Scientist: A tyrosine sits beside a phenylalanine near the end of a helix in this transcriptional regulator from Methylobacterium, and a nanobody is modelled against that patch.

The target: MGKASTHPVISKAIRYFGSQALMAKAIGSSQSAISRMLLLEIAVTAEVAVAIDRASSGAVPRWEIRPDLWDQPIRASAKYEVEAHA

The starting nanobody: QVQLVESGGGLVQAGGSLRLSCAASERISSLRLTGWFRQAPGKEREFVAAILRIGDATDYADSVKGRFTISRDNNKNTISLQMNSLKPEDTAVYYCAAIKNNEIPDSVEDFPHWGQGTQVTVSS

The two are predicted to dock like this:
Amino acid sequence: MGKASTHPVISKAIRYFGSQALMAKAIGSSQSAISRMLLLEIAVTAEVAVAIDRASSGAVPRWEIRPDLWDQPIRASAKYEVEAHA
Amino acid sequence: QVQLVESGGGLVQAGGSLRLSCAASERISSLRLTGWFRQAPGKEREFVAAILRIGDATDYADSVKGRFTISRDNNKNTISLQMNSLKPEDTAVYYCAAIKNNEIPDSVEDFPHWGQGTQVTVSS
Repeated sequence: MGKASTHPVISKAIRYFGSQALMAKAIGSSQSAISRMLLLEIAVTAEVAVAIDRASSGAVPRWEIRPDLWDQPIRASAKYEVEAHA
Repeated sequence: QVQLVESGGGLVQAGGSLRLSCAASERISSLRLTGWFRQAPGKEREFVAAILRIGDATDYADSVKGRFTISRDNNKNTISLQMNSLKPEDTAVYYCAAIKNNEIPDSVEDFPHWGQGTQVTVSS
């Protein structure tokens, strides 16, 4: 039994939603797809990244999931921003 | 800290039903994930059911699917577990647990808030 690399942001999302089954229901996906994304077997699509961002209310934002597609929001003033959402 | 208090446990014959209730000291709208765990004597605590505030999505352990139903009641500010078709192997202390909206645990099933438990005994 060895350790496989896992997607750290998908792992955070699973912890946010409570389980792969709960995450699947929350974002309109399947438990199988979430498992494969976690194990780096498939990519997280842009549509799925947006779904995770929206369902988590930005706690797991799309720019963490797909930094190749979205820039982290620019900090104009930290005291006036609560969370970054796209 | 949110306080969780379970009630509704007791002794029931196999095939019977019980409804557990969990009262929270905060509005349950502040609890992102709530659930039930159980621990039989000499065994590790195990997951039973959870309900996510978002969409009221539910998840169940395989051993209870089709027999147990978790629900939220915002008016009573409670989380409930309806347990039907009870078996002797369901005998355990049942715990209510919760994760607040602003919490992300280090691992799944690592809930930061727990009740004291209620005993369920199913006689054959």

Numbering runs sequentially along each chain, with no antibody scheme. How do the two meet?

Colleague: The structures and binding effects all come from computer models, not measurements. The tyrosine is target Y16, which binder R32 in CDR1 lies against while hydrogen-bonding to its backbone. In CDR2, L52 meets target F17, A57 and T58 meet target K25, and D59 reaches target S19 and L22. In CDR3, I104, P105 and V108 cover target K12, I14, R15 and Y16. Each change is to the binder and is judged against the parent sequence, the best so far.

Scientist: How would you categorise F111->Y?

Colleague: Affinity-enhancing, by prediction, so it joins the parent sequence. The change adds a hydroxyl in CDR3, but neither ring keeps steady contact with the target, leaving the gain unexplained.

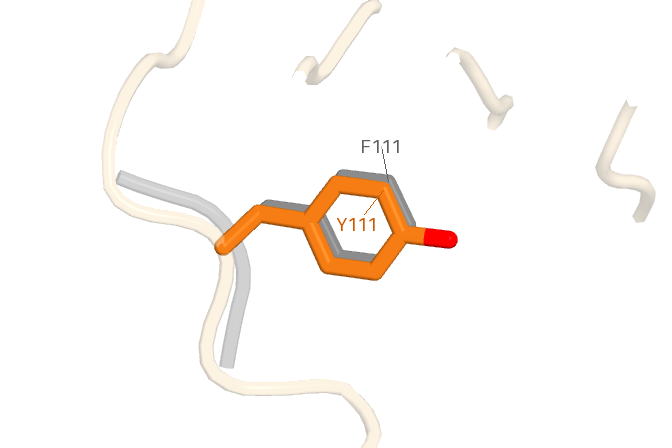
F111->Y, with no target residue near enough to draw; close-ups show the old side chain gray, the new one orange and target residues blue. In every panel, a dashed line is a polar contact in that particular model; the text goes by what most predictions agree on, which may be fewer bonds.

Scientist: If A57->L were made, would binding suffer?

Colleague: No, it is predicted to improve, and the change is kept. Alanine rests on target K25, while leucine reaches A26 as well. The larger side chain probably buries more nonpolar surface, including the lysine's hydrocarbon stem.

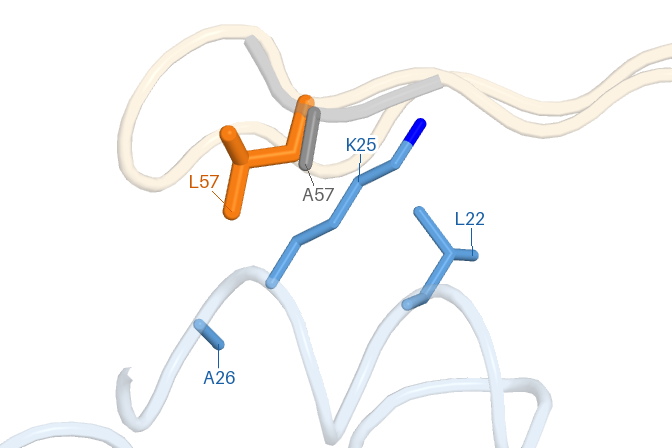
A57->L beside target L22, K25 and A26.

Scientist: Is L52->N bad news for binding?

Colleague: Yes, a large drop is predicted. Leucine lies against target F17, whereas asparagine holds no steady contact. A polar amide seems a poor partner for that ring, and a new contact between binder L33 and target L22 doesn't compensate.

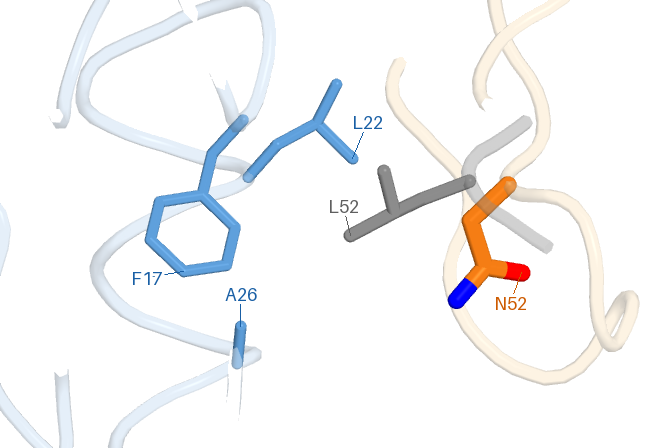
L52->N near target F17, L22 and A26.

Scientist: What about R32->G with L57->V? Worth it?

Colleague: Probably not; predicted binding falls sharply. Glycine only grazes target Y16 and loses arginine's hydrogen bond. Valine trades target A26 for L22, keeping K25, and binder D59 loses its bond to target S19. The blame can't be divided between the changes.

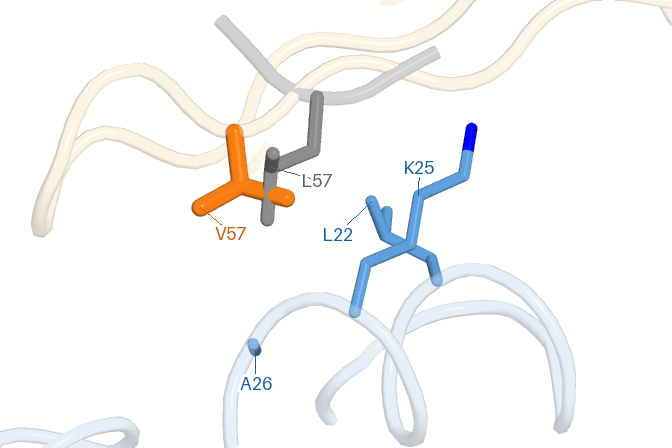
L57->V beside target L22, K25 and A26.

Scientist: Which category does L52->I fall into?

Colleague: Affinity-neutral in the model, so leucine stays. Isoleucine also sits on target F17, suggesting that different branching is tolerated when size and greasiness are preserved.

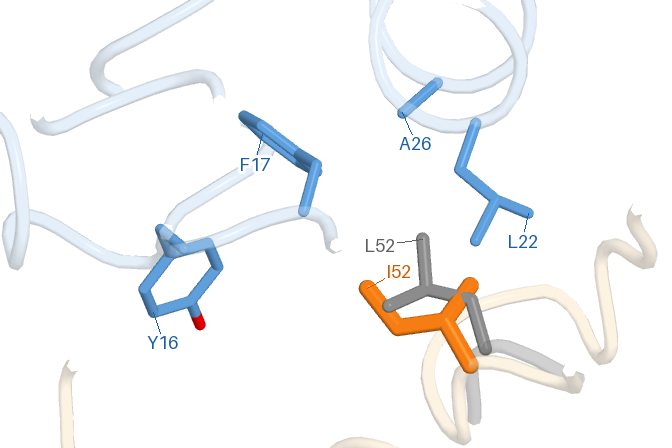
L52->I near target Y16, F17, L22 and A26.

Scientist: Would binding suffer with L52->D?

Colleague: Yes, severely, the model says. Like asparagine, aspartate loses target F17, and its charge is likely costly to bury. Binder L33 picks up target L22 and binder V108 picks up target G18, without rescuing the design.

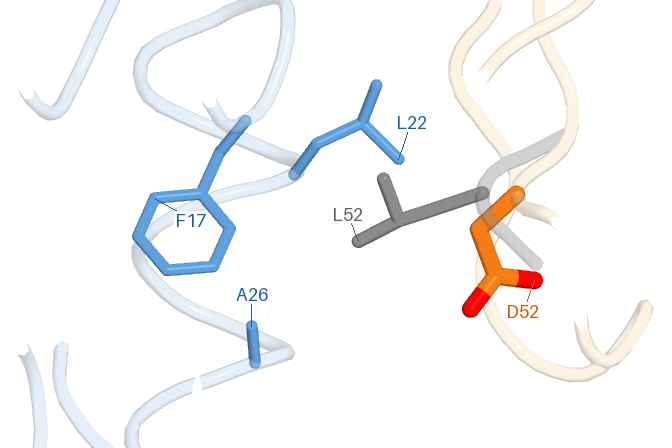
L52->D near target F17, L22 and A26.

Scientist: Is A50->R bad news?

Colleague: Neither good nor bad by prediction, and it isn't kept. This CDR2 alanine just brushes target L22. Arginine lies against it and hydrogen-bonds to the backbone of target G18, while binder L33 and L52 gain contacts too. The cost of confining a long, charged side chain may cancel those gains.

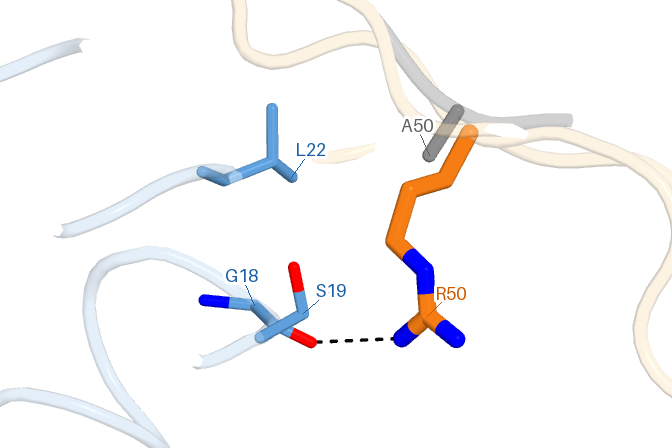
A50->R beside target G18, S19 and L22.

Scientist: Is I54->F with D59->Y worth making?

Colleague: Probably not; the prediction is far worse. In the parent sequence, I54 skims target A55, while D59 hydrogen-bonds to target S19 and rests on L22. With both rings introduced, the model can't place the binder reliably, so neither change can be singled out.

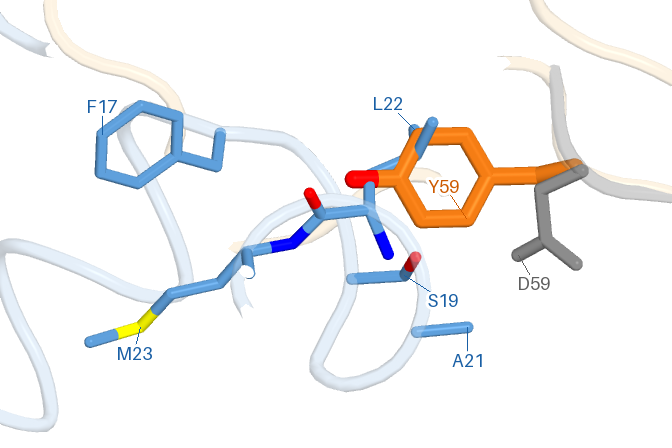
D59->Y laid onto the parent sequence's pose, near target F17, S19, A21, L22 and M23.

Scientist: Categorise A50->Y with I104->F.

Colleague: Strongly affinity-reducing, as computed. Alanine starts at the edge of target L22, and isoleucine against target K12, R15 and Y16. The new design has no trustworthy pose. Either ring might crowd the interface, but that is a guess.

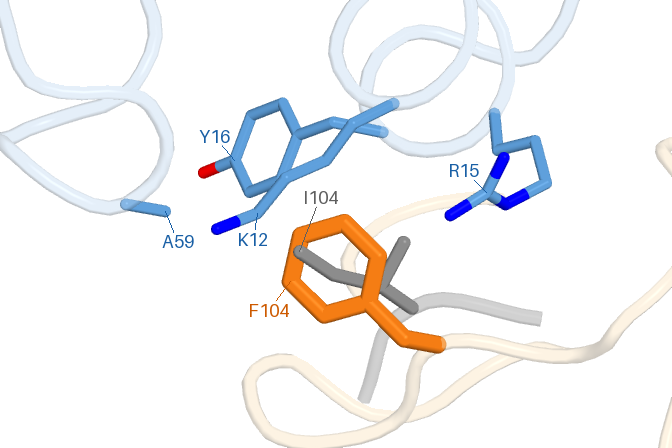
I104->F near target K12, R15, Y16 and A59.

Scientist: If L33->K were made, would binding suffer?

Colleague: Yes, it is expected to fall steeply. This CDR1 leucine only lightly touches target F17, G18 and L22, yet with lysine the model finds no convincing arrangement. A charge may be unwelcome so near those nonpolar residues.

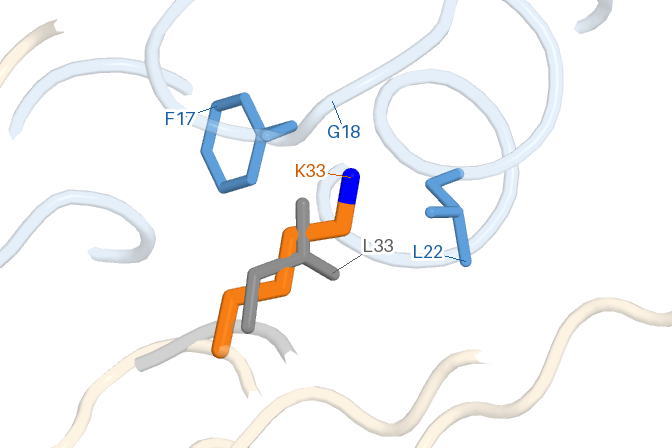
L33->K near target F17, G18 and L22.

Scientist: Does L52->E spell trouble?

Colleague: Yes, a large predicted loss. Glutamate reaches target L22 but gives up F17. Being longer than aspartate doesn't help, which suggests polarity is the shared problem.

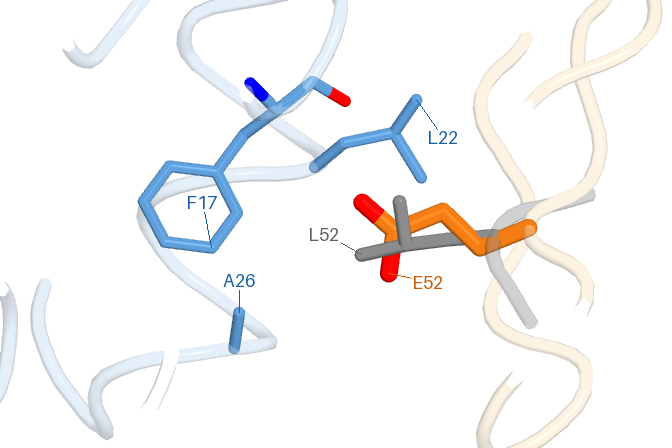
L52->E near target F17, L22 and A26.

Scientist: I'm thinking about I104->W. Worth it?

Colleague: Probably not; binding is predicted to fall. Tryptophan keeps isoleucine's contacts with target K12, R15 and Y16, adds target A59 and V60, and hydrogen-bonds to the K12 backbone. Binder V108 also gains target G18. These contacts don't explain the decline, though the bulky ring may fit with strain.

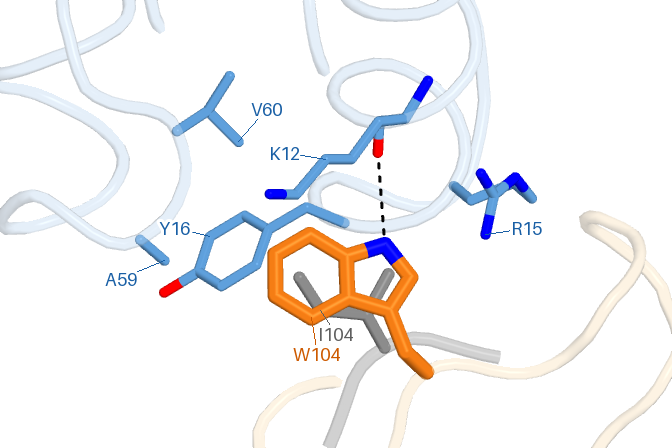
I104->W among target K12, R15, Y16, A59 and V60.

Scientist: How would you class I54->L with L57->I?

Colleague: Affinity-neutral by prediction, so the parent sequence stands. Leucine at 54 settles more fully on target A55, isoleucine at 57 keeps target K25 and A26, and binder L52 gains target L22. Both swaps preserve size and chemistry, which may be why little changes.

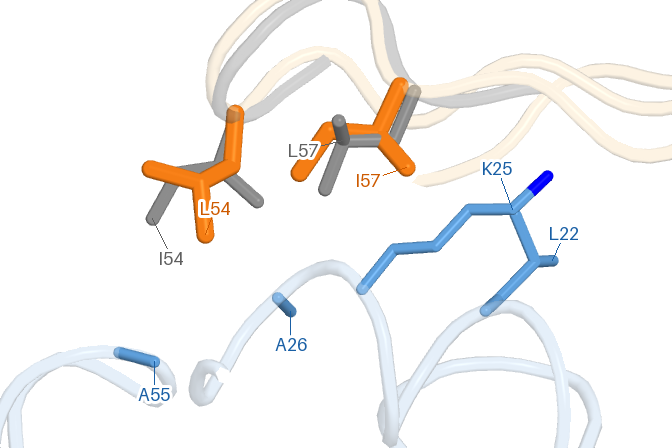
L57->I and I54->L with target L22, K25, A26 and A55.

Scientist: Would E109->Y with P112->H hurt binding?

Colleague: No, it is predicted to improve, and both enter the parent sequence. In CDR3, E109 has no steady target contact, while tyrosine brushes target G18 and S19. Position 112 stays out of contact either way. Binder L33 now sits firmly on target F17 and G18, so the benefit may be indirect, and neither change can take the credit alone.

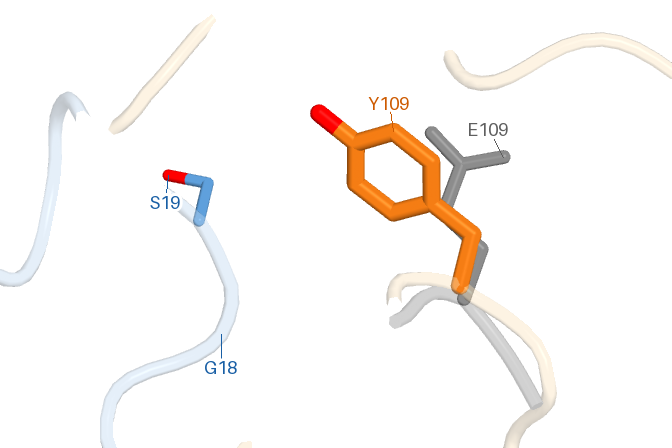
E109->Y beside target G18 and S19.

Scientist: Is L52->W bad news?

Colleague: Yes, predicted binding drops a long way. Tryptophan keeps target F17 and adds Y16, but binder L33 loses its hold on target F17 and G18. The big ring seems to displace its neighbour, so size appears to matter here as well as greasiness.

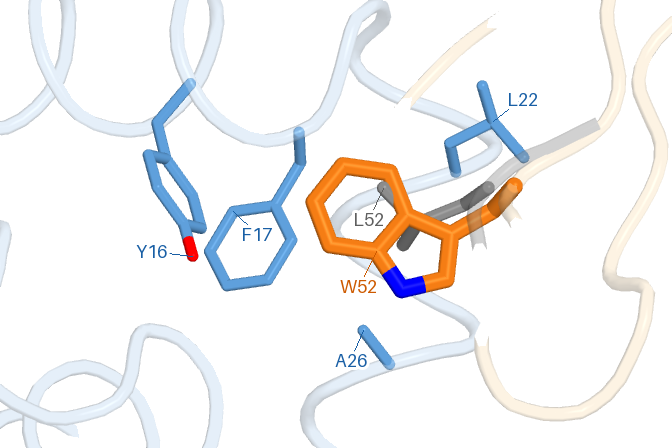
L52->W near target Y16, F17, L22 and A26.

Scientist: Is R32->Y worth a try?

Colleague: Probably not; a large loss is computed, and the binder's placement becomes uncertain. Arginine lies along target Y16 and donates a hydrogen bond to its backbone. A rigid ring presumably can't reproduce that geometry.

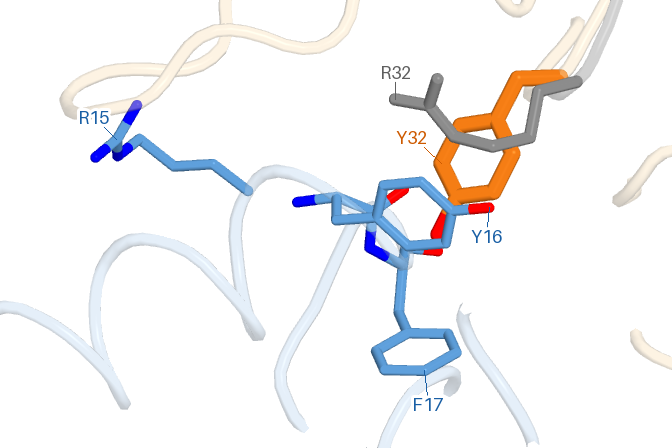
R32->Y laid onto the parent sequence's pose, near target R15, Y16 and F17.

Scientist: Categorise R32->E.

Colleague: Predicted to be strongly affinity-reducing. Glutamate still lies against target Y16 and even hydrogen-bonds to it, but arginine's bond to the backbone is gone. Backbone carbonyls near a helix end suit a positive donor, which may be what all these replacements lack.

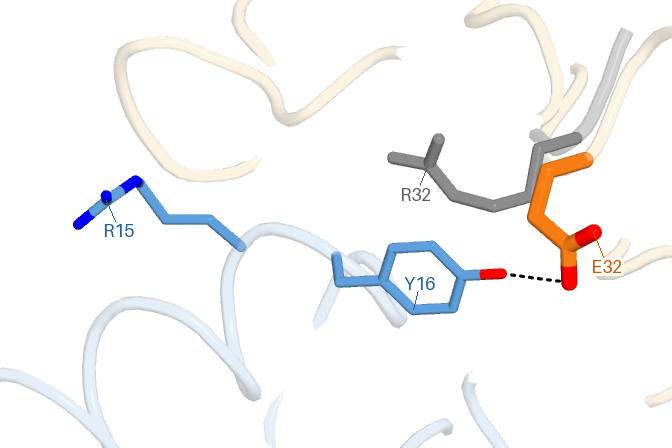
R32->E beside target R15 and Y16.

Scientist: With A50->Y and S107->R, would binding suffer?

Colleague: Yes, heavily, by prediction. Alanine has only a glancing contact with target L22, as does the CDR3 serine with target R15, and the new design yields no dependable pose. Tyrosine may crowd the site, or arginine may repel target R15. Both designs carrying A50->Y fare badly, but it never appears alone.

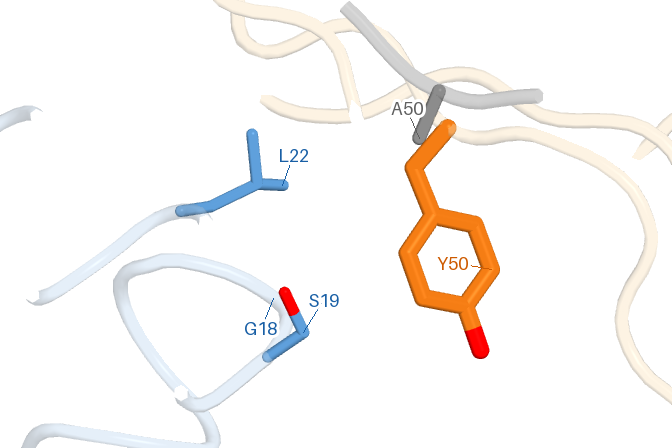
A50->Y near target G18, S19 and L22.

Scientist: Is L57->E bad news?

Colleague: Yes, binding is expected to weaken. Glutamate keeps target K25 but loses A26. Despite the opposite charges, no salt bridge appears, and nonpolar coverage seems to count for more here.

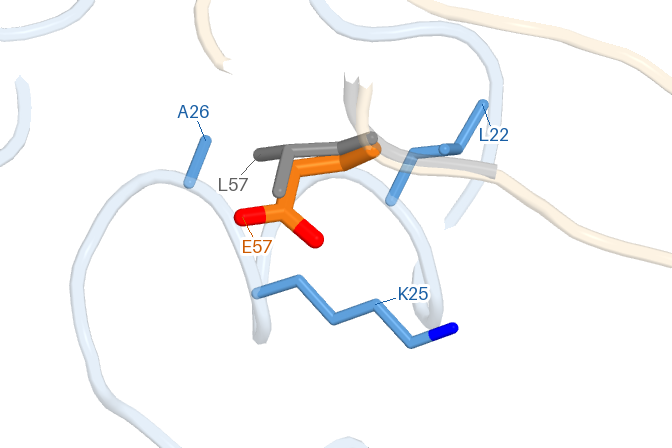
L57->E beside target L22, K25 and A26.

Scientist: Which design comes out best overall?

Colleague: The one carrying A57->L, E109->Y, F111->Y and P112->H. It has a confidently modelled interface and is predicted to bind far better than the starting nanobody.

Its sequence: QVQLVESGGGLVQAGGSLRLSCAASERISSLRLTGWFRQAPGKEREFVAAILRIGDLTDYADSVKGRFTISRDNNKNTISLQMNSLKPEDTAVYYCAAIKNNEIPDSVYDYHHWGQGTQVTVSS

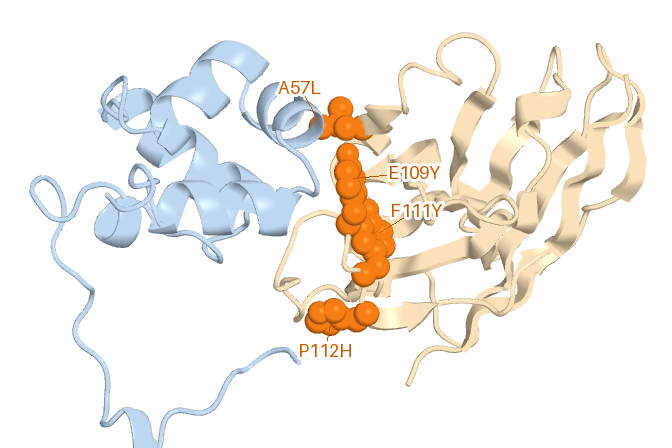
The final complex, target pale blue and binder pale orange, with side chains that differ from the start as orange spheres.

Scientist: So what does this target want from a binder?

Colleague: The predictions favor medium-sized aliphatic side chains over its nonpolar patch: leucine or isoleucine at binder 52 on target F17, leucine at 33 on target F17 and G18, and leucine at 57 across target K25 and A26. They favor arginine at binder 32 for target Y16 and its backbone, and isoleucine over tryptophan at 104 against target K12, R15 and Y16.

The best design also keeps backbone hydrogen bonds from binder T58 to target K25 and from binder P105 to target R15, along with binder D59 at target S19 and binder V108 on target I14 and R15. None of those is tested alone. Its CDR3 changes at 109, 111 and 112 come with predicted gains despite little direct contact.

The predictions argue against polar or very large residues at binder 52, lysine at 33, glutamate at 57, and replacing R32. Every design with a new aromatic ring at 32, 50, 52, 59 or 104 fares worse, though some of those changes come paired. Extra contacts alone don't ensure better predicted binding; side chains that match the site's size and chemistry do best.